Designing a minibinder for a Bacteroidota acyl carrier protein

Target, acyl carrier protein from Bacteroidota: MVDKDLFLAGFRDLFDETDPQEIQFETQYKDLEEWSSLTVLSLIVHFEDNYKVKLSPVNIQESSTVDDLYKLIV

Starting binder: QSEEEIRKKLENFLEVVKEAAGGDPDYLPLIDVDENGKLVLVKKVPYSEISQEEFDKQIDLSKPYVRLYLEFRKNR

Computed backbone of the complex, before any changes:
Amino acid sequence: MVDKDLFLAGFRDLFDETDPQEIQFETQYKDLEEWSSLTVLSLIVHFEDNYKVKLSPVNIQESSTVDDLYKLIV
Amino acid sequence: QSEEEIRKKLENFLEVVKEAAGGDPDYLPLIDVDENGKLVLVKKVPYSEISQEEFDKQIDLSKPYVRLYLEFRKNR
């Protein structure tokens, strides 16, 4: 089981210019200003490399909060 | 690989991603490598329209460059 706090820290690290405090589990991450083609690719590679989870286009389309993404791991 | 060569590859990748989608998170840039080894944009496809097979191919191509990008950020 992936520790929830470690997941959040890893997710926050995908963003270069976004204040980590703006990113919480209830945050709708697609509404973040820095959410872009680059951060989408970063997220996908991050999930595969760190959790061995291959995110699908449907997973991304159907997720809205950071917590939704965490649930894809567990 | 020299540090300068790595930076040029990263800059090329970041430019292609930004140019192709304009940063639009709804689109996956489809990239290829030209005869000179440079990344070029072929087209862009909405995530809602791409098959899992095509998606996986593009992620596999992009993956080494994304890893370089993420490592580069941690070292700055």
């Amino acid at each position: 089981m992936v520790d929830k706090d470690l997941f959040l820290a890893g997710f926050r690290d995908l963003f270069d210019e976004t204040d980590p405090q703006e990113i919480q589990f209830e945050t709708q991450y697609k509404d973040l200003e820095e959410w872009s083609s680059l951060t989408v690719l970063s997220l996908i590679v991050h999930f595969e490399d760190n959790y061995k989870v291959k995110l699908s286009p449907v997973n991304i389309q159907e997720s809205s909060t950071v917590d939704d993404l965490y649930k894809l791991i567990v | 690989q020299s540090e300068e060569e790595i930076r040029k590859k990263l800059e090329n990748f970041l430019e292609v991603v930004k140019e192709a989608a304009g940063g639009d998170p709804d689109y996956l840039p489809l990239i290829d490598v030209d005869e000179n080894g440079k990344l070029v944009l072929v087209k862009k496809v909405p995530y809602s329209e791409i098959s899992q097979e095509e998606f996986d191919k593009q992620i596999d191509l992009s993956k080494p460059y994304v890893r370089l990008y993420l490592e580069f950020r941690k070292n700055r």

All structures and binding outcomes here are computed predictions, not measurements.

1. Q: What would you expect changing binder Val17 to Ala to do to binding? A: Probably weaken it, by prediction. In the first helix, Val17 rests against target Ser37 and Leu38. Alanine reaches only Leu38, and binder Pro25 leaves target Trp35 and Ser36, suggesting that valine's bulk helps seat this region.

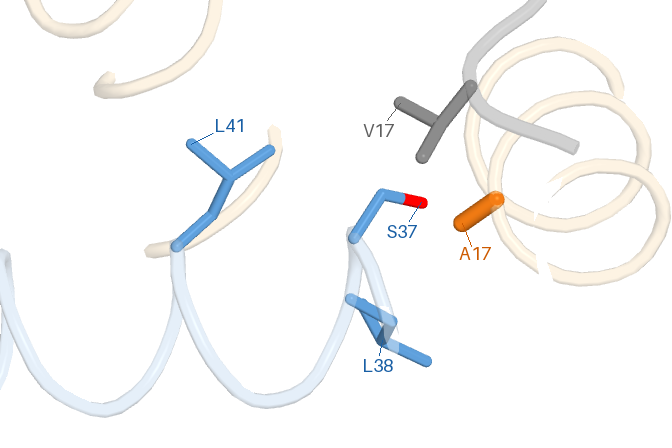
Val17 to Ala, with the old side chain gray, the new one orange, and target Ser37, Leu38 and Leu41 blue. The close-ups each come from a single predicted structure, whose polar contacts are dashed; some don't hold up in repeat predictions, and the text doesn't count them.

2. Q: Will the target be bound less tightly after changing binder Ile6 to Lys and Leu70 to Phe? A: No, about equally tightly in the model. Position 6 makes no lasting target contact. In the second helix, Leu70 grazes target Leu14 and Ser42, whereas the larger phenylalanine packs against both and Val45, without evident benefit.

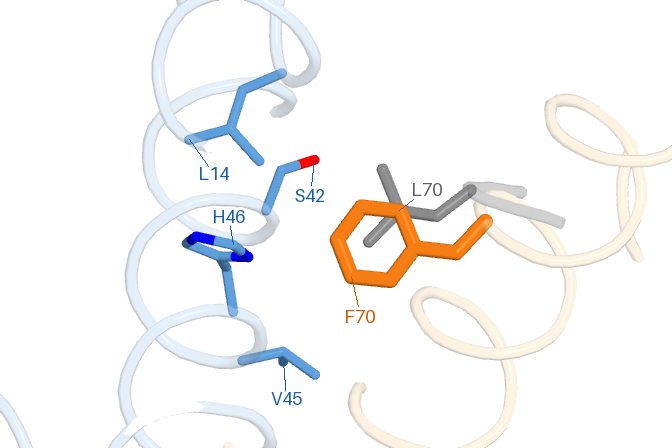
Leu70 to Phe, beside target Leu14, Ser42, Val45 and His46.

3. Q: Does changing Lys9 to Ile give the binder better affinity than its parent, the best design so far? A: No, about equal predicted affinity. Neither side chain engages the target from this first-helix position, which may be why losing the charge matters little.

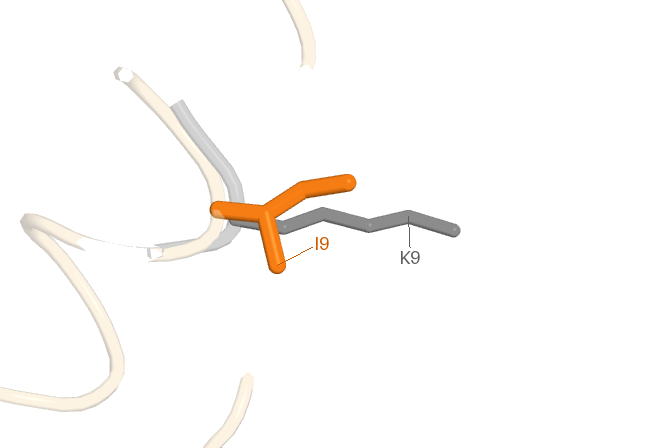
Lys9 to Ile, with no target residue close enough to show.

4. Q: What would you expect if binder Leu61 were changed to Ile? A: Expect roughly unchanged binding. This second-helix change moves a branch in a nonpolar side chain that has no steady hold on the target either way. The starting binder remains the parent.

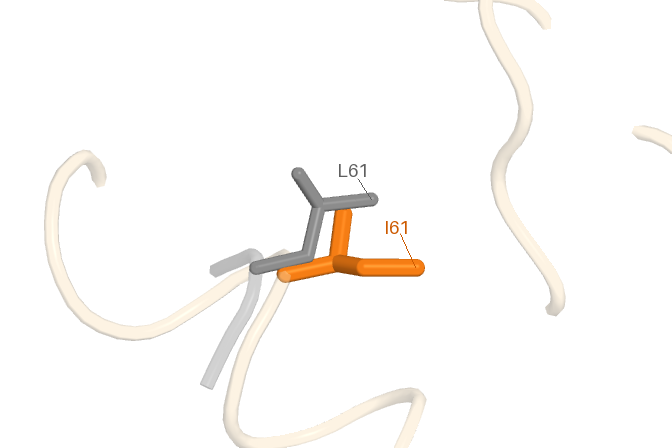
Leu61 to Ile, with no target residue nearby.

5. Q: What should changing binder Ile6 to Lys and Lys18 to Glu do to binding, if anything? A: The prediction is stronger binding, and both changes carry forward. The contacts do not explain it. Neither first-helix position engages the target, and target Ser37 even loses its packing with binder Val17 and its hydrogen bond to the backbone of binder Tyr27. Neither change can be credited alone.

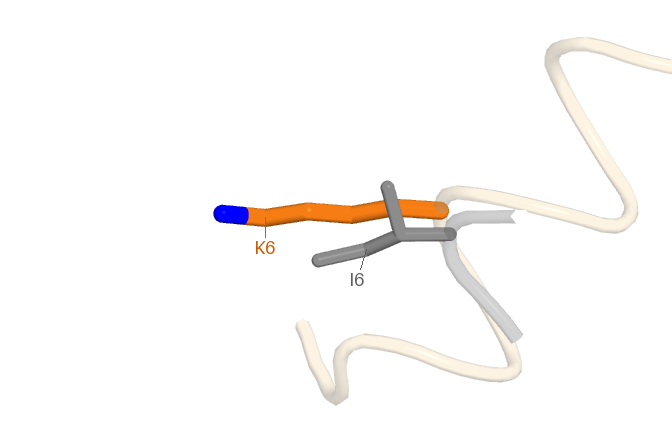
Ile6 to Lys, with no target residue nearby.

6. Q: Will the target be bound less tightly after changing binder Arg76 to Gln? A: No, about equally tightly, as modelled. The terminal arginine only brushes target Asp16, and glutamine makes no lasting contact, so this charge appears dispensable. The parent stays.

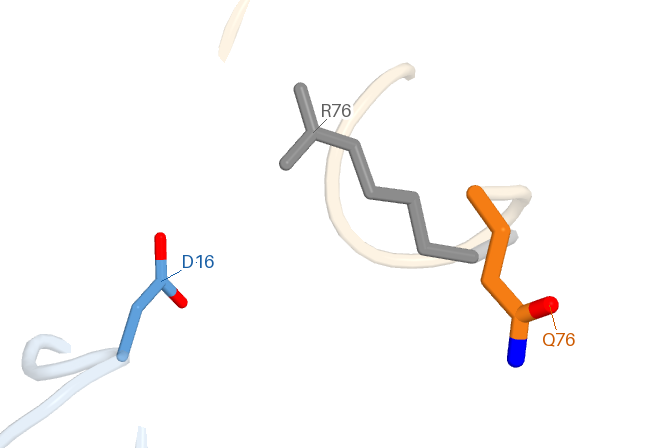
Arg76 to Gln, near target Asp16.

7. Q: Does changing Lys44 to Ala give the binder better affinity than the parent? A: Yes, better predicted affinity, and this design becomes the parent. Neither residue contacts the target from the second strand, but binder Val17 and Tyr27 regain their contacts with target Ser37. Removing the long, charged side chain may help indirectly.

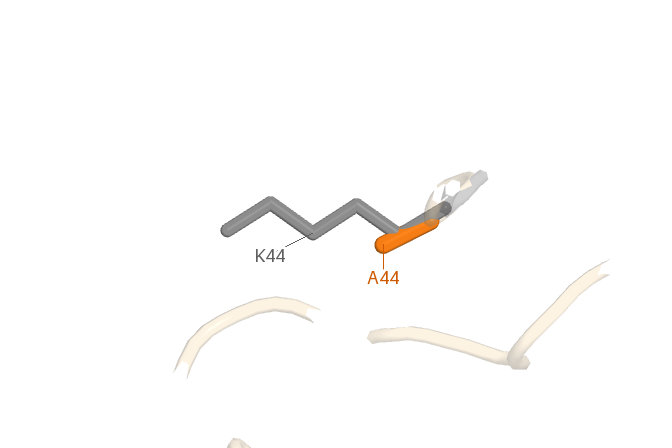
Lys44 to Ala, with no target residue nearby.

8. Q: What would you expect from changing binder Val66 to Ala and Tyr69 to Phe? A: Expect much weaker binding. In the second helix, Val66 lies against target Leu41 and Val45, while alanine reaches only Val45. Phenylalanine keeps tyrosine's contact with target Leu38 but lacks its hydroxyl. Binder Arg73 also loses its salt bridge to target Asp16. Poorer nonpolar packing is a plausible cause, though either change could be responsible.

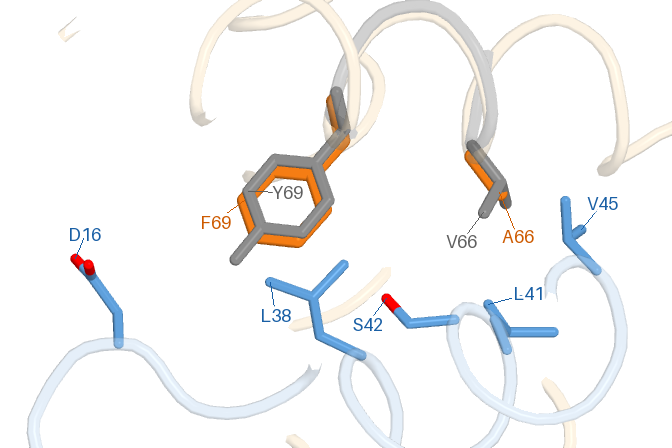
Val66 to Ala and Tyr69 to Phe, with target Asp16, Leu38, Leu41, Ser42 and Val45.

9. Q: How would you expect changing binder Pro29 to Val to affect binding? A: It is predicted to weaken it. This first-strand proline lightly touches target Ser37 and Leu41. Valine holds neither, and binder Val17 and Tyr27 let go of target Ser37. Proline's rigid ring may help shape this region.

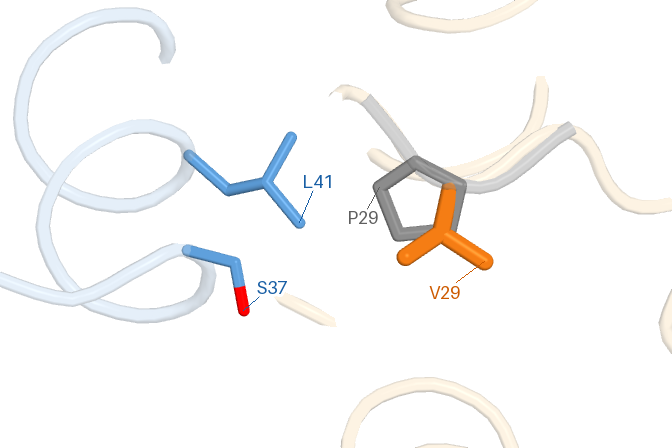
Pro29 to Val, near target Ser37 and Leu41.

10. Q: Will the target be bound less tightly after changing binder Arg73 to Thr? A: No, about equally tightly, by prediction. From the second helix, arginine hydrogen-bonds to the target backbone at Asp13 and Phe15, lies against Leu14 and forms a salt bridge with Asp16. The short threonine merely touches Asp16. Those polar links may add little because water competes for them.

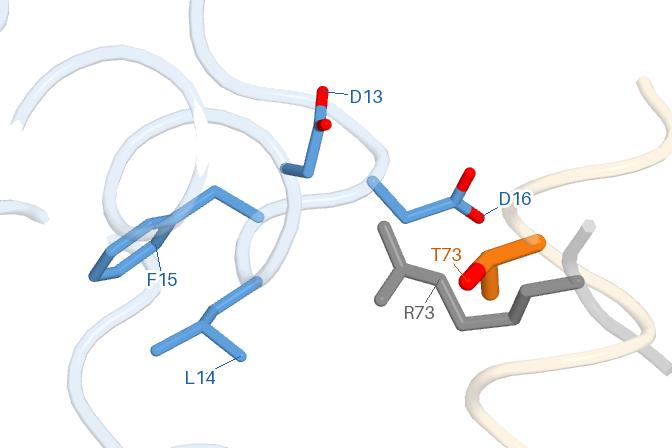
Arg73 to Thr, with target Asp13, Leu14, Phe15 and Asp16.

11. Q: Does changing Pro25 to Val give the binder better affinity than the parent? A: No, poorer predicted affinity. Both loop residues sit against target Trp35 and Ser36, but the binder's backbone hydrogen bonds to target Ser37 rearrange, and the one from Tyr27 disappears. Branched valine may distort the loop.

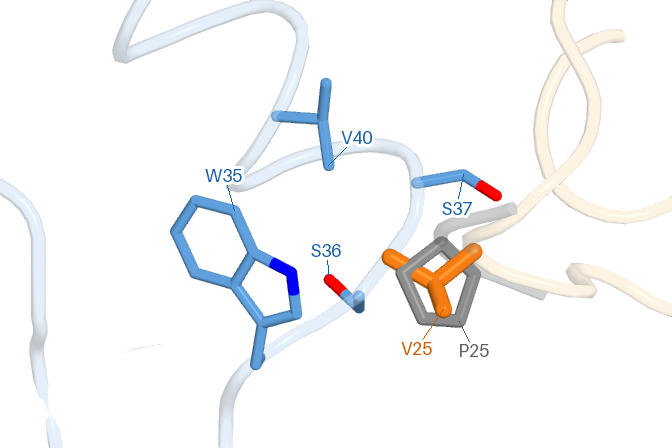
Pro25 to Val, with target Trp35, Ser36, Ser37 and Val40.

12. Q: What would you expect from changing binder Tyr47 to Phe and Ile59 to Ala? A: Expect weaker binding. The loop's aromatic ring at 47 moves from target Val40 to Pro57, Ile60 and Gln61. In the second helix, Ile59 packs against target Ile44, which alanine scarcely reaches. Either the shifted ring or the lost bulk could be the cause.

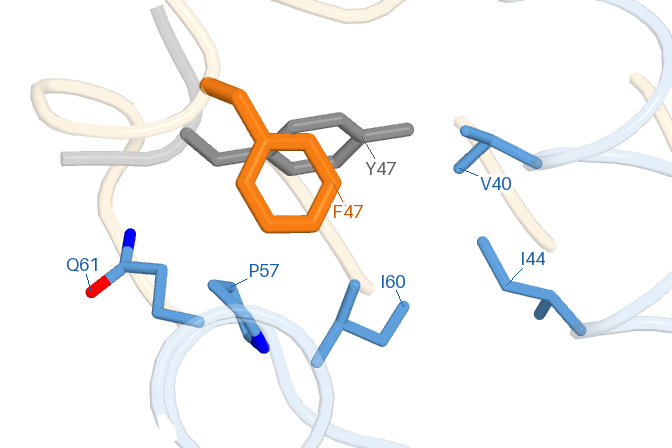
Tyr47 to Phe, with target Val40, Ile44, Pro57, Ile60 and Gln61.

13. Q: What should changing binder Pro25 to Ser and Arg73 to Lys do to binding? A: Probably nothing, by prediction. Serine keeps the contacts with target Trp35 and Ser36, and lysine preserves the salt bridge to target Asp16. Proline thus seems inessential at 25, where a small residue may fit better than valine.

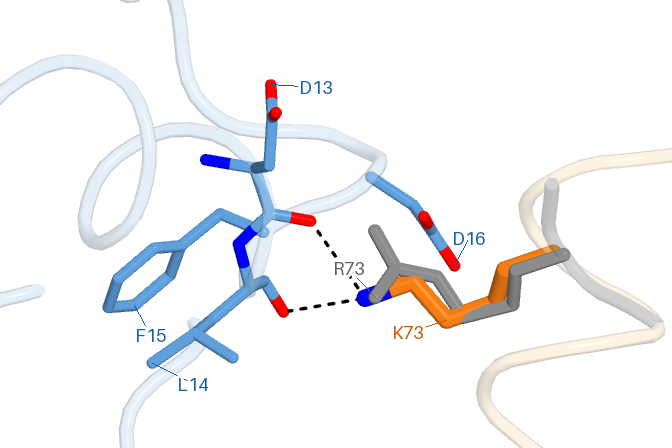
Arg73 to Lys, with target Asp13, Leu14, Phe15 and Asp16.

14. Q: Will the target be bound less tightly after changing binder Ile59 to Glu? A: Yes, less tightly in the model. Glutamate still meets target Ile44, but brings a negative charge to that nonpolar spot and close to target Glu48. Repulsion and the cost of shedding water probably both count against it.

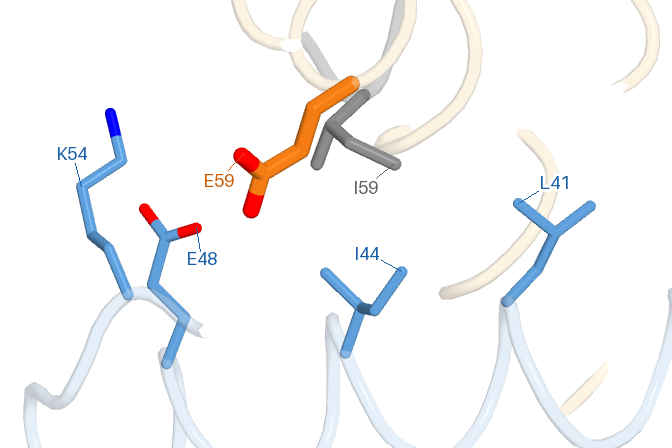
Ile59 to Glu, with target Leu41, Ile44, Glu48 and Lys54.

15. Q: Does changing binder Leu61 to Ile in the current parent improve affinity? A: Yes, predicted affinity is better, and the change is kept. Position 61 still makes no steady contact, but binder Tyr47 and Phe55 now reach target Ile60, perhaps through repacking within the binder. The same change is neutral in design 4, so its effect appears to depend on the surrounding sequence.

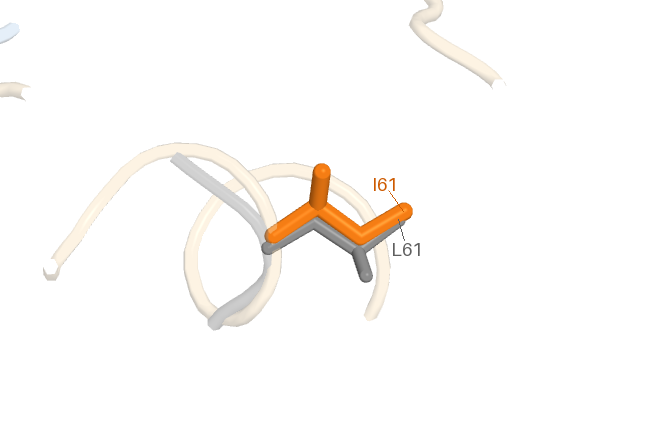
Leu61 to Ile, with no target residue nearby.

16. Q: What would you expect if binder Phe55 were changed to His? A: Expect weaker binding. From the second helix, phenylalanine covers target Ile44, Ser56, Pro57 and Ile60, while histidine retains only Pro57. The smaller, more polar ring seems ill suited to this largely hydrophobic patch.

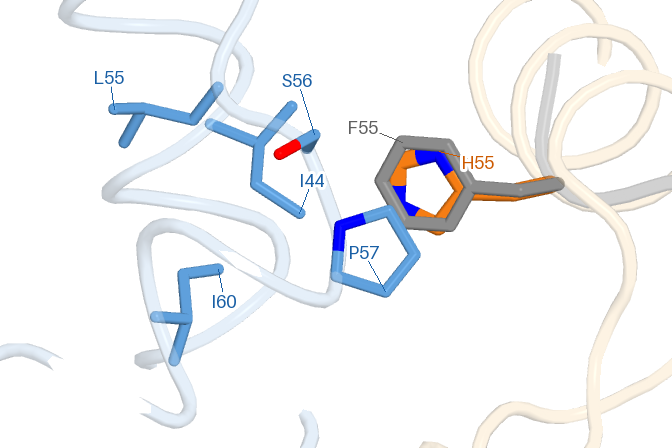
Phe55 to His, with target Ile44, Leu55, Ser56, Pro57 and Ile60.

17. Q: What would you expect changing binder Lys57 to Arg and Lys74 to Arg to do to binding? A: Probably nothing, as computed. Both second-helix positions stay positive, and neither has a lasting target contact before or after.

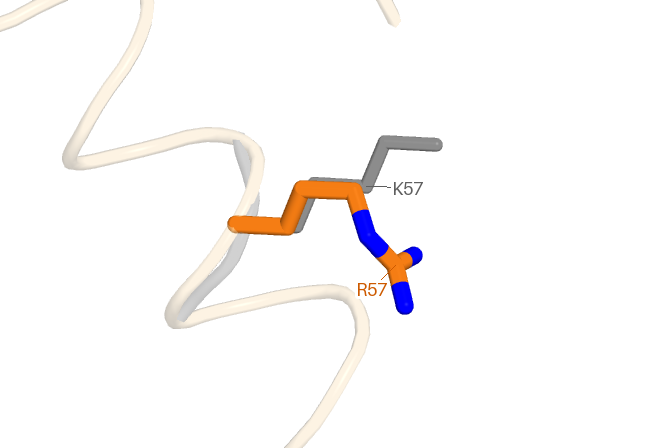
Lys57 to Arg, with no target residue nearby.

18. Q: Will the target be bound less tightly after changing binder Gln52 to Arg and Tyr69 to Thr? A: Yes, far less tightly, by prediction. Early in the second helix, Gln52 skims target Ser56 and Pro57, whereas arginine forms a salt bridge with target Glu48 and contacts Lys54 through Ser56. Threonine loses tyrosine's contact with target Leu38, and binder Phe55 slips off target Ser56 and Ile60. The lost packing may outweigh the new links, but neither change is tested alone.

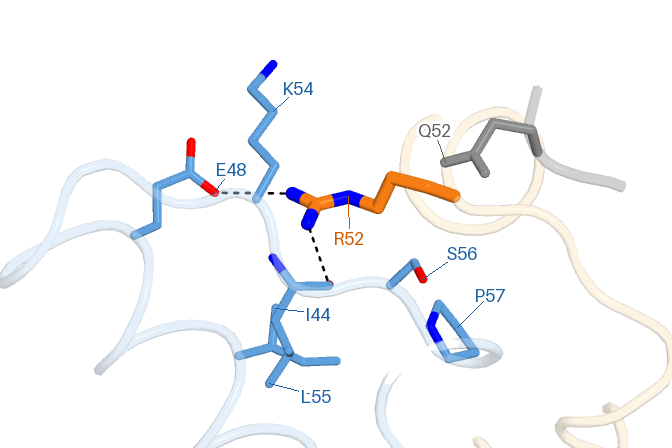
Gln52 to Arg, with target Glu48, Lys54, Leu55, Ser56 and Pro57.

19. Q: Does changing Ser62 to Leu and Leu70 to Phe give the binder better affinity than the parent? A: No, about equal predicted affinity. In the second helix, leucine reaches target Leu41, which serine does not, and phenylalanine again covers target Leu14, Ser42 and Val45. Binder Tyr47 loses target Ile60, possibly offsetting the added packing.

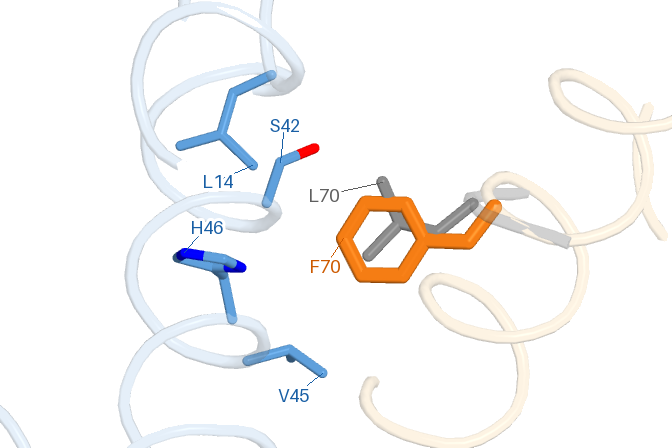
Leu70 to Phe, beside target Leu14, Ser42, Val45 and His46.

The best overall is design 15: QSEEEKRKKLENFLEVVEEAAGGDPDYLPLIDVDENGKLVLVKAVPYSEISQEEFDKQIDISKPYVRLYLEFRKNR

It carries Ile6 to Lys, Lys18 to Glu, Lys44 to Ala and Leu61 to Ile. Its interface is modelled confidently and its predicted binding is far better than the starting binder's, although none of these positions steadily touches the target.

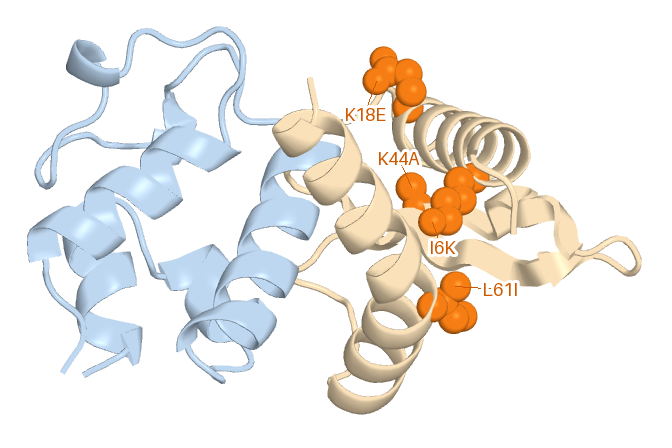
The final complex, with the target pale blue, the binder pale orange and the changed side chains as orange spheres.

The predictions favor nonpolar cover for the target helix bearing Leu38, Leu41, Ile44 and Val45, and for nearby Pro57 and Ile60. The binder supplies this with branched side chains at Val17, Ile59 and Val66 and aromatic rings at Tyr47, Phe55 and Tyr69, though the evidence for 47, 66 and 69 comes only from paired changes. Near target Trp35 to Ser37, the predictions favor proline at binder position 29 and accept proline or serine at 25. Binder Lys63 and Arg67 pair with target Glu48 and Asp49 but are untested, while binder Arg73 is replaceable.

The predictions argue against shrinking the packing residues, or placing histidine at binder position 55, a negative charge at 59, or valine at 25 or 29. Extra bulk at 62 and 70 brings no predicted gain.